# Substitutions in a helical minibinder against an AraC family regulator

The site on this bacterial AraC family transcriptional regulator poses a mixed chemical problem. A binder must cover exposed aromatic and aliphatic side chains while also accommodating a stretch rich in arginine and glutamate. The starting design is a 91-residue minibinder with two helices. All structures and binding effects described here, however plausible, are predictions and not measurements.

Target sequence: MRIEEIARKSGMSVSGFHHHFKAVTAMSPLQFQKQLRLQEARRLMLSERLDAASAGFRVGYNDASHFNREYKRHFGLPPLRDVERLWENADRVV

Starting binder: EEEEEEEEEIRALAMVFDILRELDRELYEEAYDAKRELKKRAKEEGKSPTERRRAEAIAEFLKKEAKREQQLINRRKARVLKKLRELKKKR

A model of the two together, with the target as the first chain:
């Protein structure tokens, strides 16, 4: 959303911006932003101990089921399982 | 002489660079905030030495992940700059 707002302020069409962004970055703007949002959601769940729905809303999802699916696709586990796993791994190191 | 498409491409690449720079800035702030919050909560909750070491391990994990994310963004920024330089030299 913010990326598209920046494109609009520049006077460039969203489609034109999308093509140039993808040509240089090898990802669409939406795909790139999604990846960063999922990483931020994980940081929030670990640092602030937010539940999955709250973390998803904080990073711009408006549907908890959609957030859970995208999170699992990116990290390989559902949000609560991934966070639990990371805390368990930290116990093993200690 | 009037290369409107070429100037549009230069403007588009400059905008892509600005967006990547903004994303890099947001990532830095998010990673800093997460590390700070982890330390703050460990202190406020009176955690045992073991639990404090777990929080430190998670903070280190988040630091490494943020570094990898920033490297990804920085590689894209460098590619944008390279392409801008090539366009300016050809013109």
């Amino acid at each position: 959303m913010r990326i598209e707002e920046i494109a609009r302020k520049s006077g460039m069409s969203v489609s034109g911006f999308h093509h140039h962004f993808k040509a240089v970055t090898a990802m669409s703007p939406l795909q790139f932003q999604k990846q960063l949002r999922l990483q931020e959601a994980r940081r929030l769940m670990l640092s602030e101990r937010l539940d999955a729905a709250s973390a998803g809303f904080r990073v711009g999802y408006n549907d908890a089921s959609h957030f859970n699916r995208e999170y699992k696709r990116h990290f390989g586990l559902p949000p609560l399982r991934d966070v639990e796993r990371l805390w368990e791994n930290a116990d093993r190191v200690v | 002489e009037e290369e409107e498409e070429e100037e549009e491409e230069i403007r588009a690449l400059a905008m892509v660079f600005d967006i990547l720079r903004e994303l890099d800035r947001e990532l830095y702030e998010e990673a800093y905030d997460a590390k700070r919050e982890l330390k703050k909560r460990a202190k406020e909750e009176g955690k045992s030495p073991t639990e404090r070491r777990r929080a430190e391990a998670i903070a280190e994990f988040l630091k490494k992940e943020a570094k990898r994310e920033q490297q990804l963004i920085n590689r894209r920024k460098a590619r944008v700059l390279k392409k801008l330089r090539e366009l300016k030299k050809k013109r």

Each variant adds binder substitutions to the incumbent, the best design so far, and is compared with it.

## E8I + E30W + R79Q

The model says E8I + E30W + R79Q greatly weakens the interface. In the starting binder, Glu30 forms a salt bridge with target Arg43, Arg79 hydrogen-bonds to the backbone of target Val24, and Glu8 has no persistent contact. Tryptophan cannot supply that salt bridge, but the variant has no reliable placement, so the cause is unresolved.

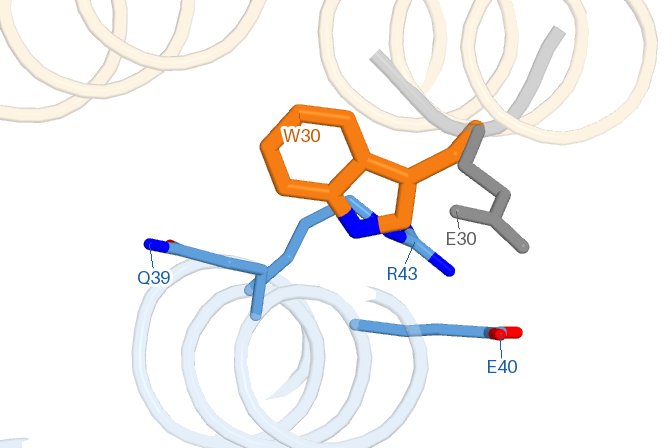
E30W near target Gln39, Glu40 and Arg43, with the old side chain gray, the new one orange and target residues blue. Each close-up shows one of several predicted models, with close polar atoms joined by dashes; some don't hold up in repeat predictions, and the text doesn't count them.

## A12F + E22A + L27V

Predicted binding by A12F + E22A + L27V surpasses that of the incumbent. Binder Ala12 reaches only target Met12 and His20, whereas phenylalanine adds Phe17, Phe21 and Val24. Ala22 gives up a salt bridge to target Arg2, and position 27 stays marginal. Fuller burial of the aromatic patch is a plausible, though not isolated, cause. All three substitutions are carried forward.

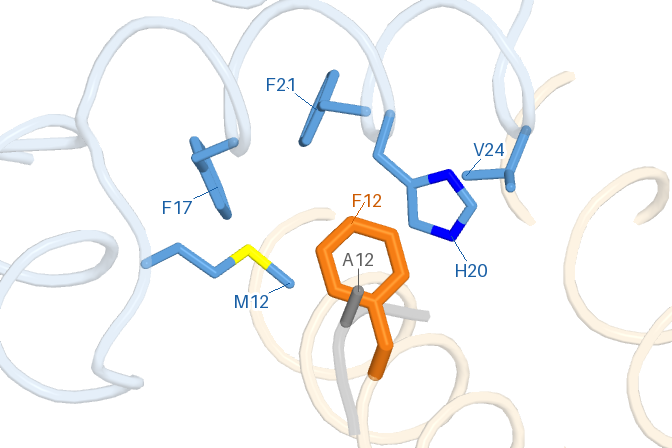
A12F beside target Met12, Phe17, His20, Phe21 and Val24.

## L13K + F61W

The computed affinity of L13K + F61W is far lower than the incumbent's. Binder Leu13 rests against target Val24, and Phe61 against target Arg42 and Leu86. The variant cannot be placed with confidence. A charge beside valine or an oversized ring could each be responsible.

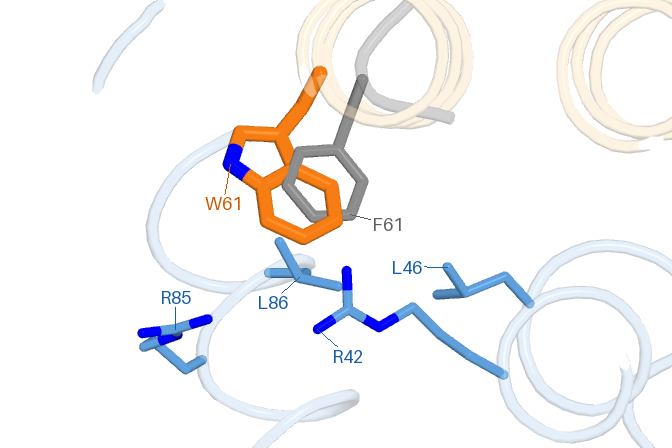
F61W near target Arg42, Leu46, Arg85 and Leu86.

## E65D + R76F

E65D + R76F is expected to weaken the complex. Binder Asp65 keeps the salt bridge to target Arg42, and Phe76 adds target Met27 to the Thr25 and Phe32 that arginine touches. These contacts do not explain the decline, although binder Phe12 and Leu13 both lose target Val24.

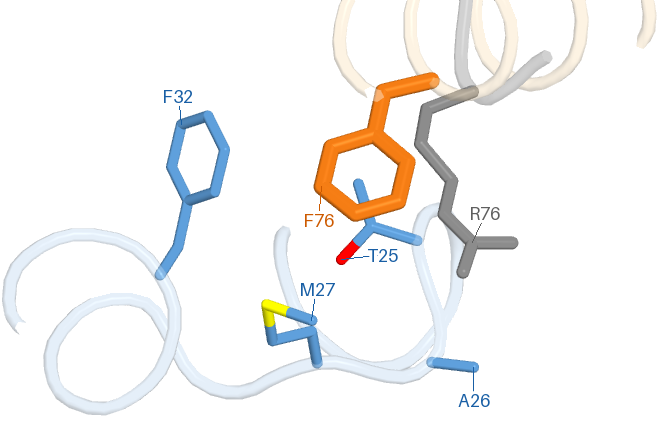
R76F beside target Thr25, Ala26, Met27 and Phe32.

## K47W + R54K + K83L

In K47W + R54K + K83L, the modelled association is about as strong as in the incumbent. Binder Trp47 gains a contact with target Trp87. Lys54 exchanges a salt bridge to target Asp91 for a hydrogen bond to the Trp87 backbone, and Leu83 keeps target Val24. Gains and losses may cancel, and the incumbent stays.

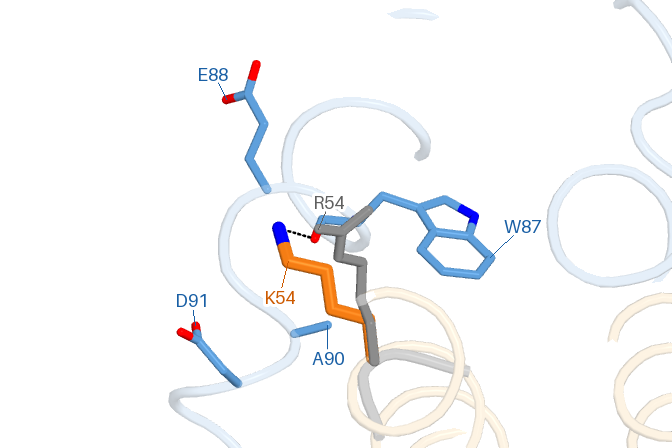
R54K beside target Trp87, Glu88, Ala90 and Asp91.

## E65V + L72D

E65V + L72D is predicted to be about as good a binder as the incumbent. Binder Val65 loses the salt bridge to target Arg42, and Asp72 loses a glancing contact with target Gln35. That bridge seems dispensable, perhaps because water competes for exposed charges.

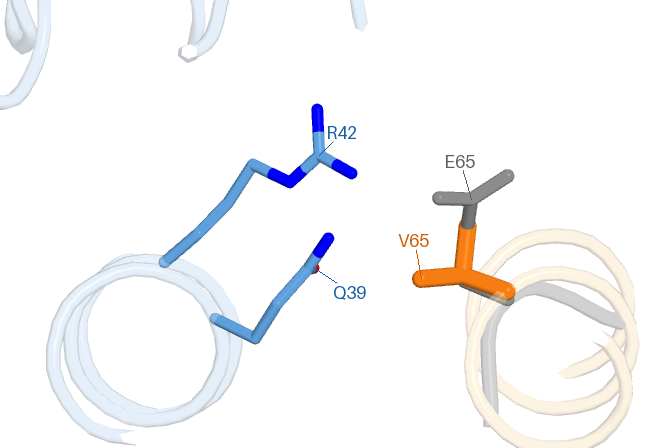
E65V near target Gln39 and Arg42.

## F12W + E26L + R41A

According to the model, F12W + E26L + R41A weakens the interface. Binder Trp12 gains target Gly16 but loses Phe21 and Val24. Leu26 settles against target Met1, Ala41 gives up target Glu48, and the binder's Glu65 loses its salt bridge. The larger indole may fit poorly, but its effect cannot be separated from the rest.

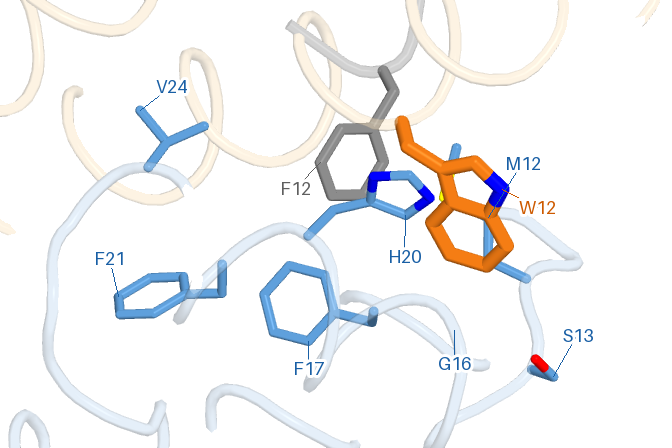
F12W among target Met12, Ser13, Gly16, Phe17, His20, Phe21 and Val24.

## L23K + R53Y

Computed binding by L23K + R53Y resembles that of the incumbent. Binder Lys23 retains leucine's contacts with target Met1, Phe32 and Leu36, presumably through its methylene chain. Tyr53 loses only a faint contact with target Val94.

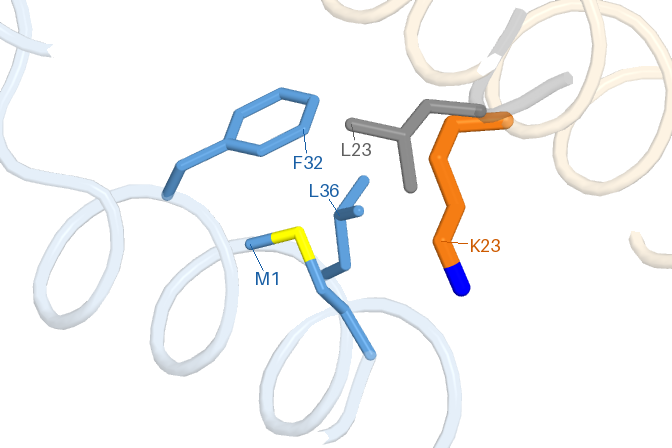
L23K beside target Met1, Phe32 and Leu36.

## E37Q + R54K

The predicted affinity of E37Q + R54K is essentially unchanged. Binder Gln37 meets target Ser47 as glutamate does. Lys54 stays against target Trp87 and Ala90 without the Asp91 salt bridge, suggesting that this charge pair contributes little.

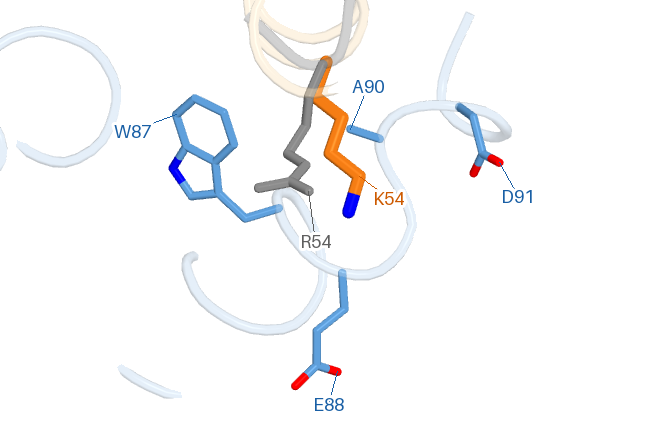
R54K near target Trp87, Glu88, Ala90 and Asp91.

## E9D + E45R + L62A

E9D + E45R + L62A is expected to weaken the complex severely. In the incumbent, Glu9 hydrogen-bonds to target His20, Leu62 covers target Arg43 and Leu46, and Glu45 has no lasting partner. No dependable binding arrangement emerges. Shorter side chains at 9 and 62 could forfeit those contacts, while Arg45 could be repelled by target Arg49.

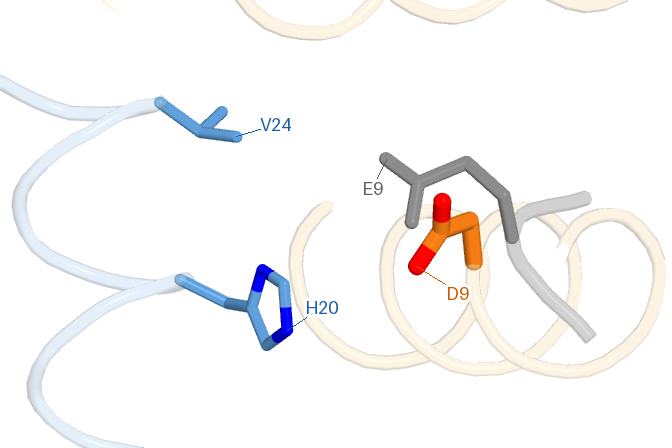
E9D near target His20 and Val24.

## E26R + R41I

With E26R + R41I, the modelled association is about as strong as before. Binder position 26 only grazes target Met1 with either charge. Ile41 exchanges contact with target Glu48 for light contact with Ser47 and Arg49. Both positions appear peripheral.

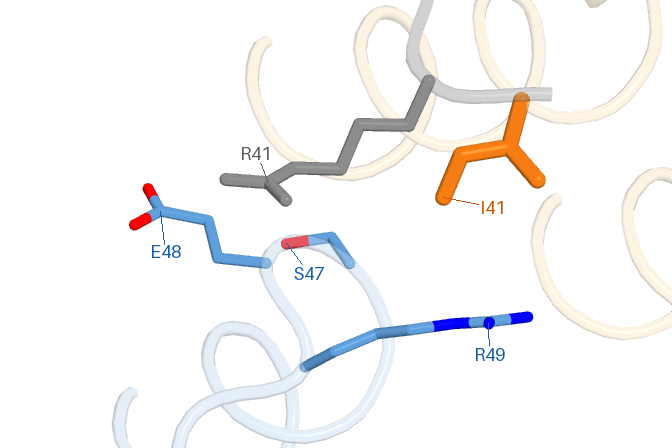
R41I near target Ser47, Glu48 and Arg49.

## F12Y + E26M + R54M

F12Y + E26M + R54M is predicted to be a much worse binder, and its position on the target is uncertain. Binder Tyr12 would bring a hydroxyl to the patch around target Phe17 and Phe21, where burying it could be costly. Met54 also removes the charge near target Asp91, and Met26 alters a marginal contact, so tyrosine is only a suspect.

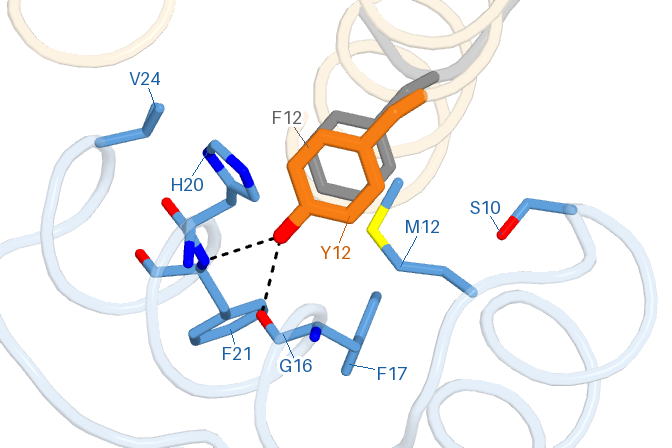
F12Y among target Ser10, Met12, Gly16, Phe17, His20, Phe21 and Val24.

## L13E + L38V + R79K

The model has L13E + L38V + R79K weakening the interface greatly. Binder Glu13 leaves target Val24, and Val38 no longer reaches target Trp87. Lys79 loses arginine's backbone hydrogen bond to target Val24 and its contacts with Val24, Thr25 and Ala26. Binder Phe12 also loses Val24, so the losses cluster around that residue. Both charged replacements of Leu13 occur in poor variants, though neither is tested alone.

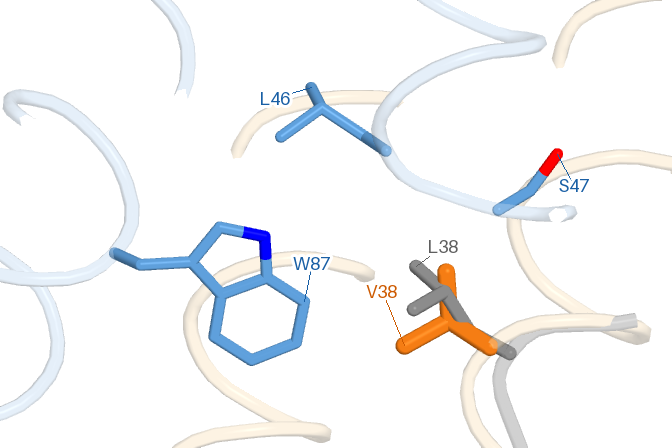
L38V near target Leu46, Ser47 and Trp87.

## V16H + E45W + K47M

Predicted binding by V16H + E45W + K47M trails far behind that of the incumbent, with no trustworthy placement. Binder Val16 sits against target Phe21 and Val24, while Glu45 and Lys47 have no regular partners. A polar imidazole in this hydrophobic patch is the likeliest explanation.

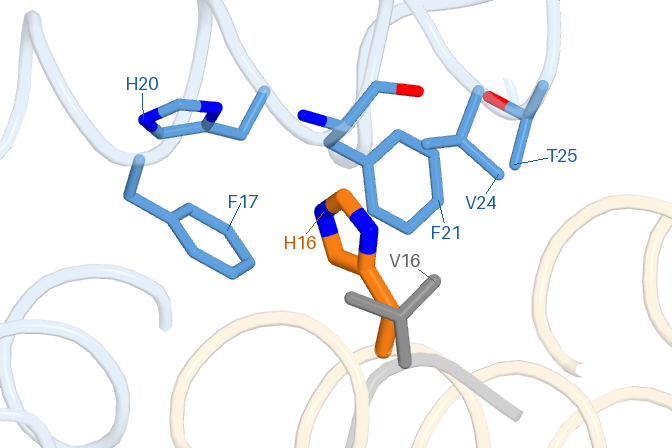
V16H near target Phe17, His20, Phe21, Val24 and Thr25.

## E1S + F12I + E65D

The computed affinity of E1S + F12I + E65D is about the same as the incumbent's. Binder Ile12 contacts target Met12, Gly16, Phe17 and His20, losing Phe21 and Val24. Asp65 keeps the bridge to target Arg42, and position 1 stays free. Position 12 therefore seems to need nonpolar bulk more than an aromatic ring.

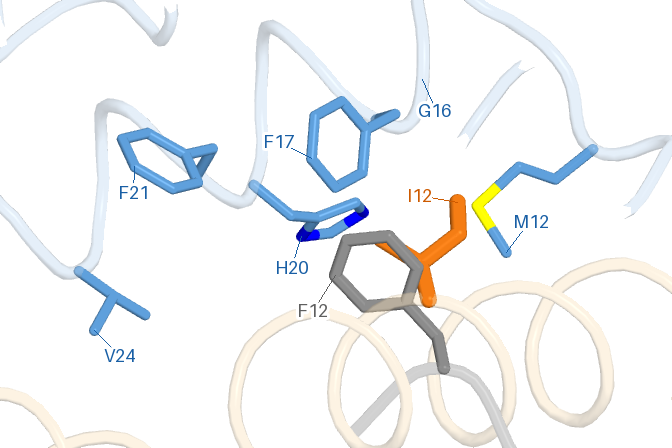
F12I among target Met12, Gly16, Phe17, His20, Phe21 and Val24.

## V16I + R76F

V16I + R76F is expected to strengthen the complex. Binder Ile16 keeps target Phe21 and exchanges Val24 for Phe17 and His20, while Phe76 again adds target Met27. Binder Phe12 trades Phe21 and Val24 for Gly16, and Met15 gains target Ala7 and Met12. Better filling of the hydrophobic surface plausibly explains the gain. R76F fares worse alongside E65D, so its effect may depend on context, and neither substitution is isolated. Both are carried forward.

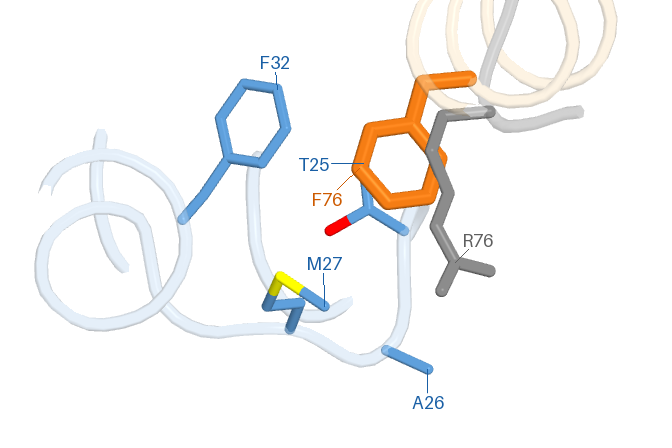
R76F near target Thr25, Ala26, Met27 and Phe32.

## L38V + R54K

In L38V + R54K, the modelled association is about as strong as in the new incumbent. Binder Val38 keeps target Ser47 but loses Trp87, while Lys54 retains target Trp87, Ala90 and Asp91. This tolerance suggests that the earlier L13E + L38V + R79K decline arises mainly at position 13 or 79.

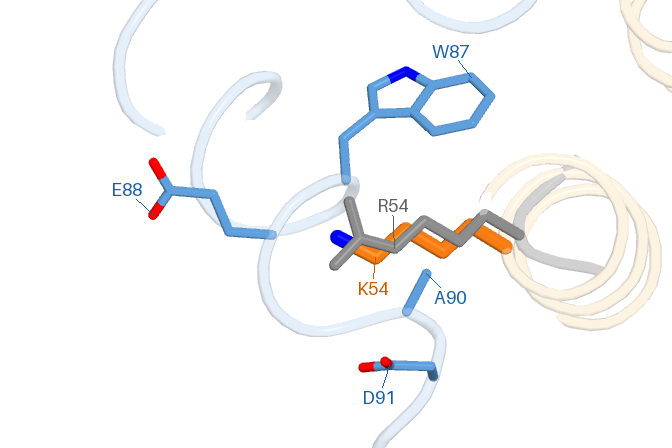
R54K beside target Trp87, Glu88, Ala90 and Asp91.

## R54K + A57G + L72Q

R54K + A57G + L72Q is predicted to bind about as well as the incumbent. Binder Lys54 loses target Asp91, and Gly57, lacking a methyl group, only brushes target Ala90 and Val93. Gln72 trades contact with target Phe32 for a hydrogen bond to Gln35, which may offset these small losses.

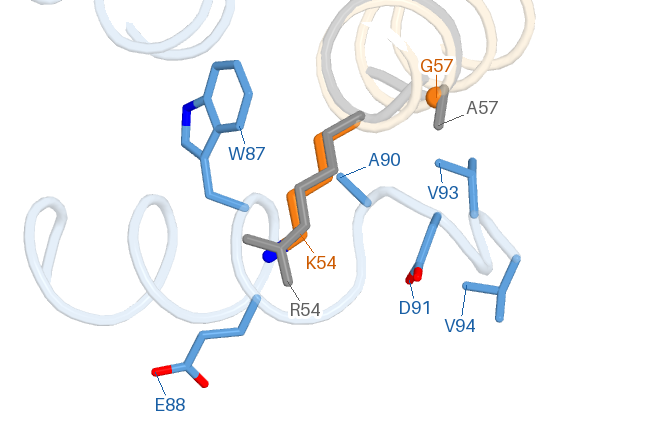
R54K and A57G near target Trp87, Glu88, Ala90, Asp91, Val93 and Val94.

## E37N + L72Q

The model says E37N + L72Q leaves the interface about as strong as before. Binder Asn37 retains target Ser47, and Gln72 keeps target Phe32 while hydrogen-bonding to Gln35. The added bond brings no net gain, possibly because binder Leu13, Leu20 and Arg41 lose contacts elsewhere.

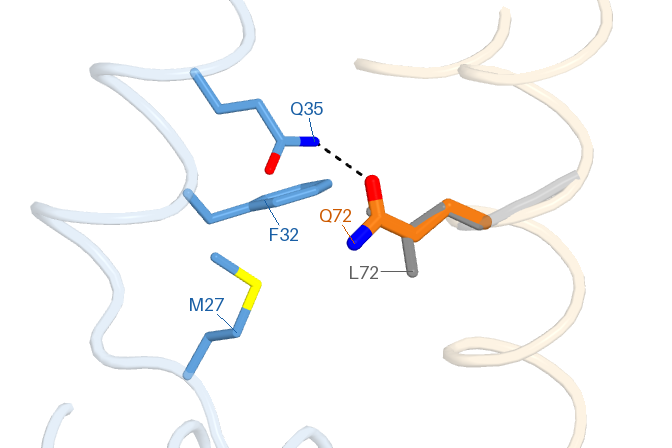
L72Q beside target Met27, Phe32 and Gln35.

## The resulting design and what the target favors

The best design overall is the V16I + R76F variant, which carries A12F + V16I + E22A + L27V + R76F relative to the start. It has a confidently modelled interface and is predicted to bind better than the starting design.

Final binder: EEEEEEEEEIRFLAMIFDILRALDREVYEEAYDAKRELKKRAKEEGKSPTERRRAEAIAEFLKKEAKREQQLINRFKARVLKKLRELKKKR

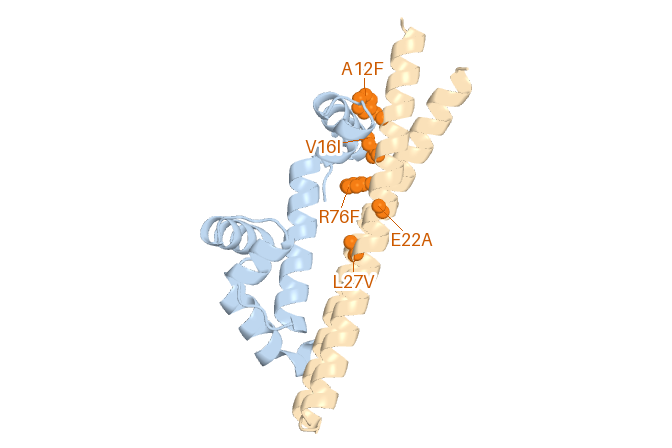
The final complex, with the target pale blue, the binder pale orange and side chains that differ from the start as orange spheres.

The predictions favor nonpolar coverage of the target patch around Met12, Phe17, His20 and Phe21. Binder Phe12 and Ile16 supply it, supported by Met15 and Ile19, and isoleucine also appears acceptable at 12. Binder Leu13 and Arg79 hold the edge at target Val24, while Phe76, together with Ile16, suits the surface extending to target Met27 and Phe32. Along the second helix, binder Ile58, Phe61 and Leu62 cover target Leu46, Leu86 and their neighbors, and Glu30 and Glu69 pair with target Arg43.

The predictions are permissive at binder positions 26, 37 and 72, accept lysine at 23 and 54, and show little dependence on the salt bridges from 54 and 65. They disfavor variants with tyrosine or tryptophan at 12, charge at 13, histidine at 16, tryptophan at 30 or 61, alanine at 62, or a replacement for Arg79. Each of these warnings comes from combined substitutions and remains an inference.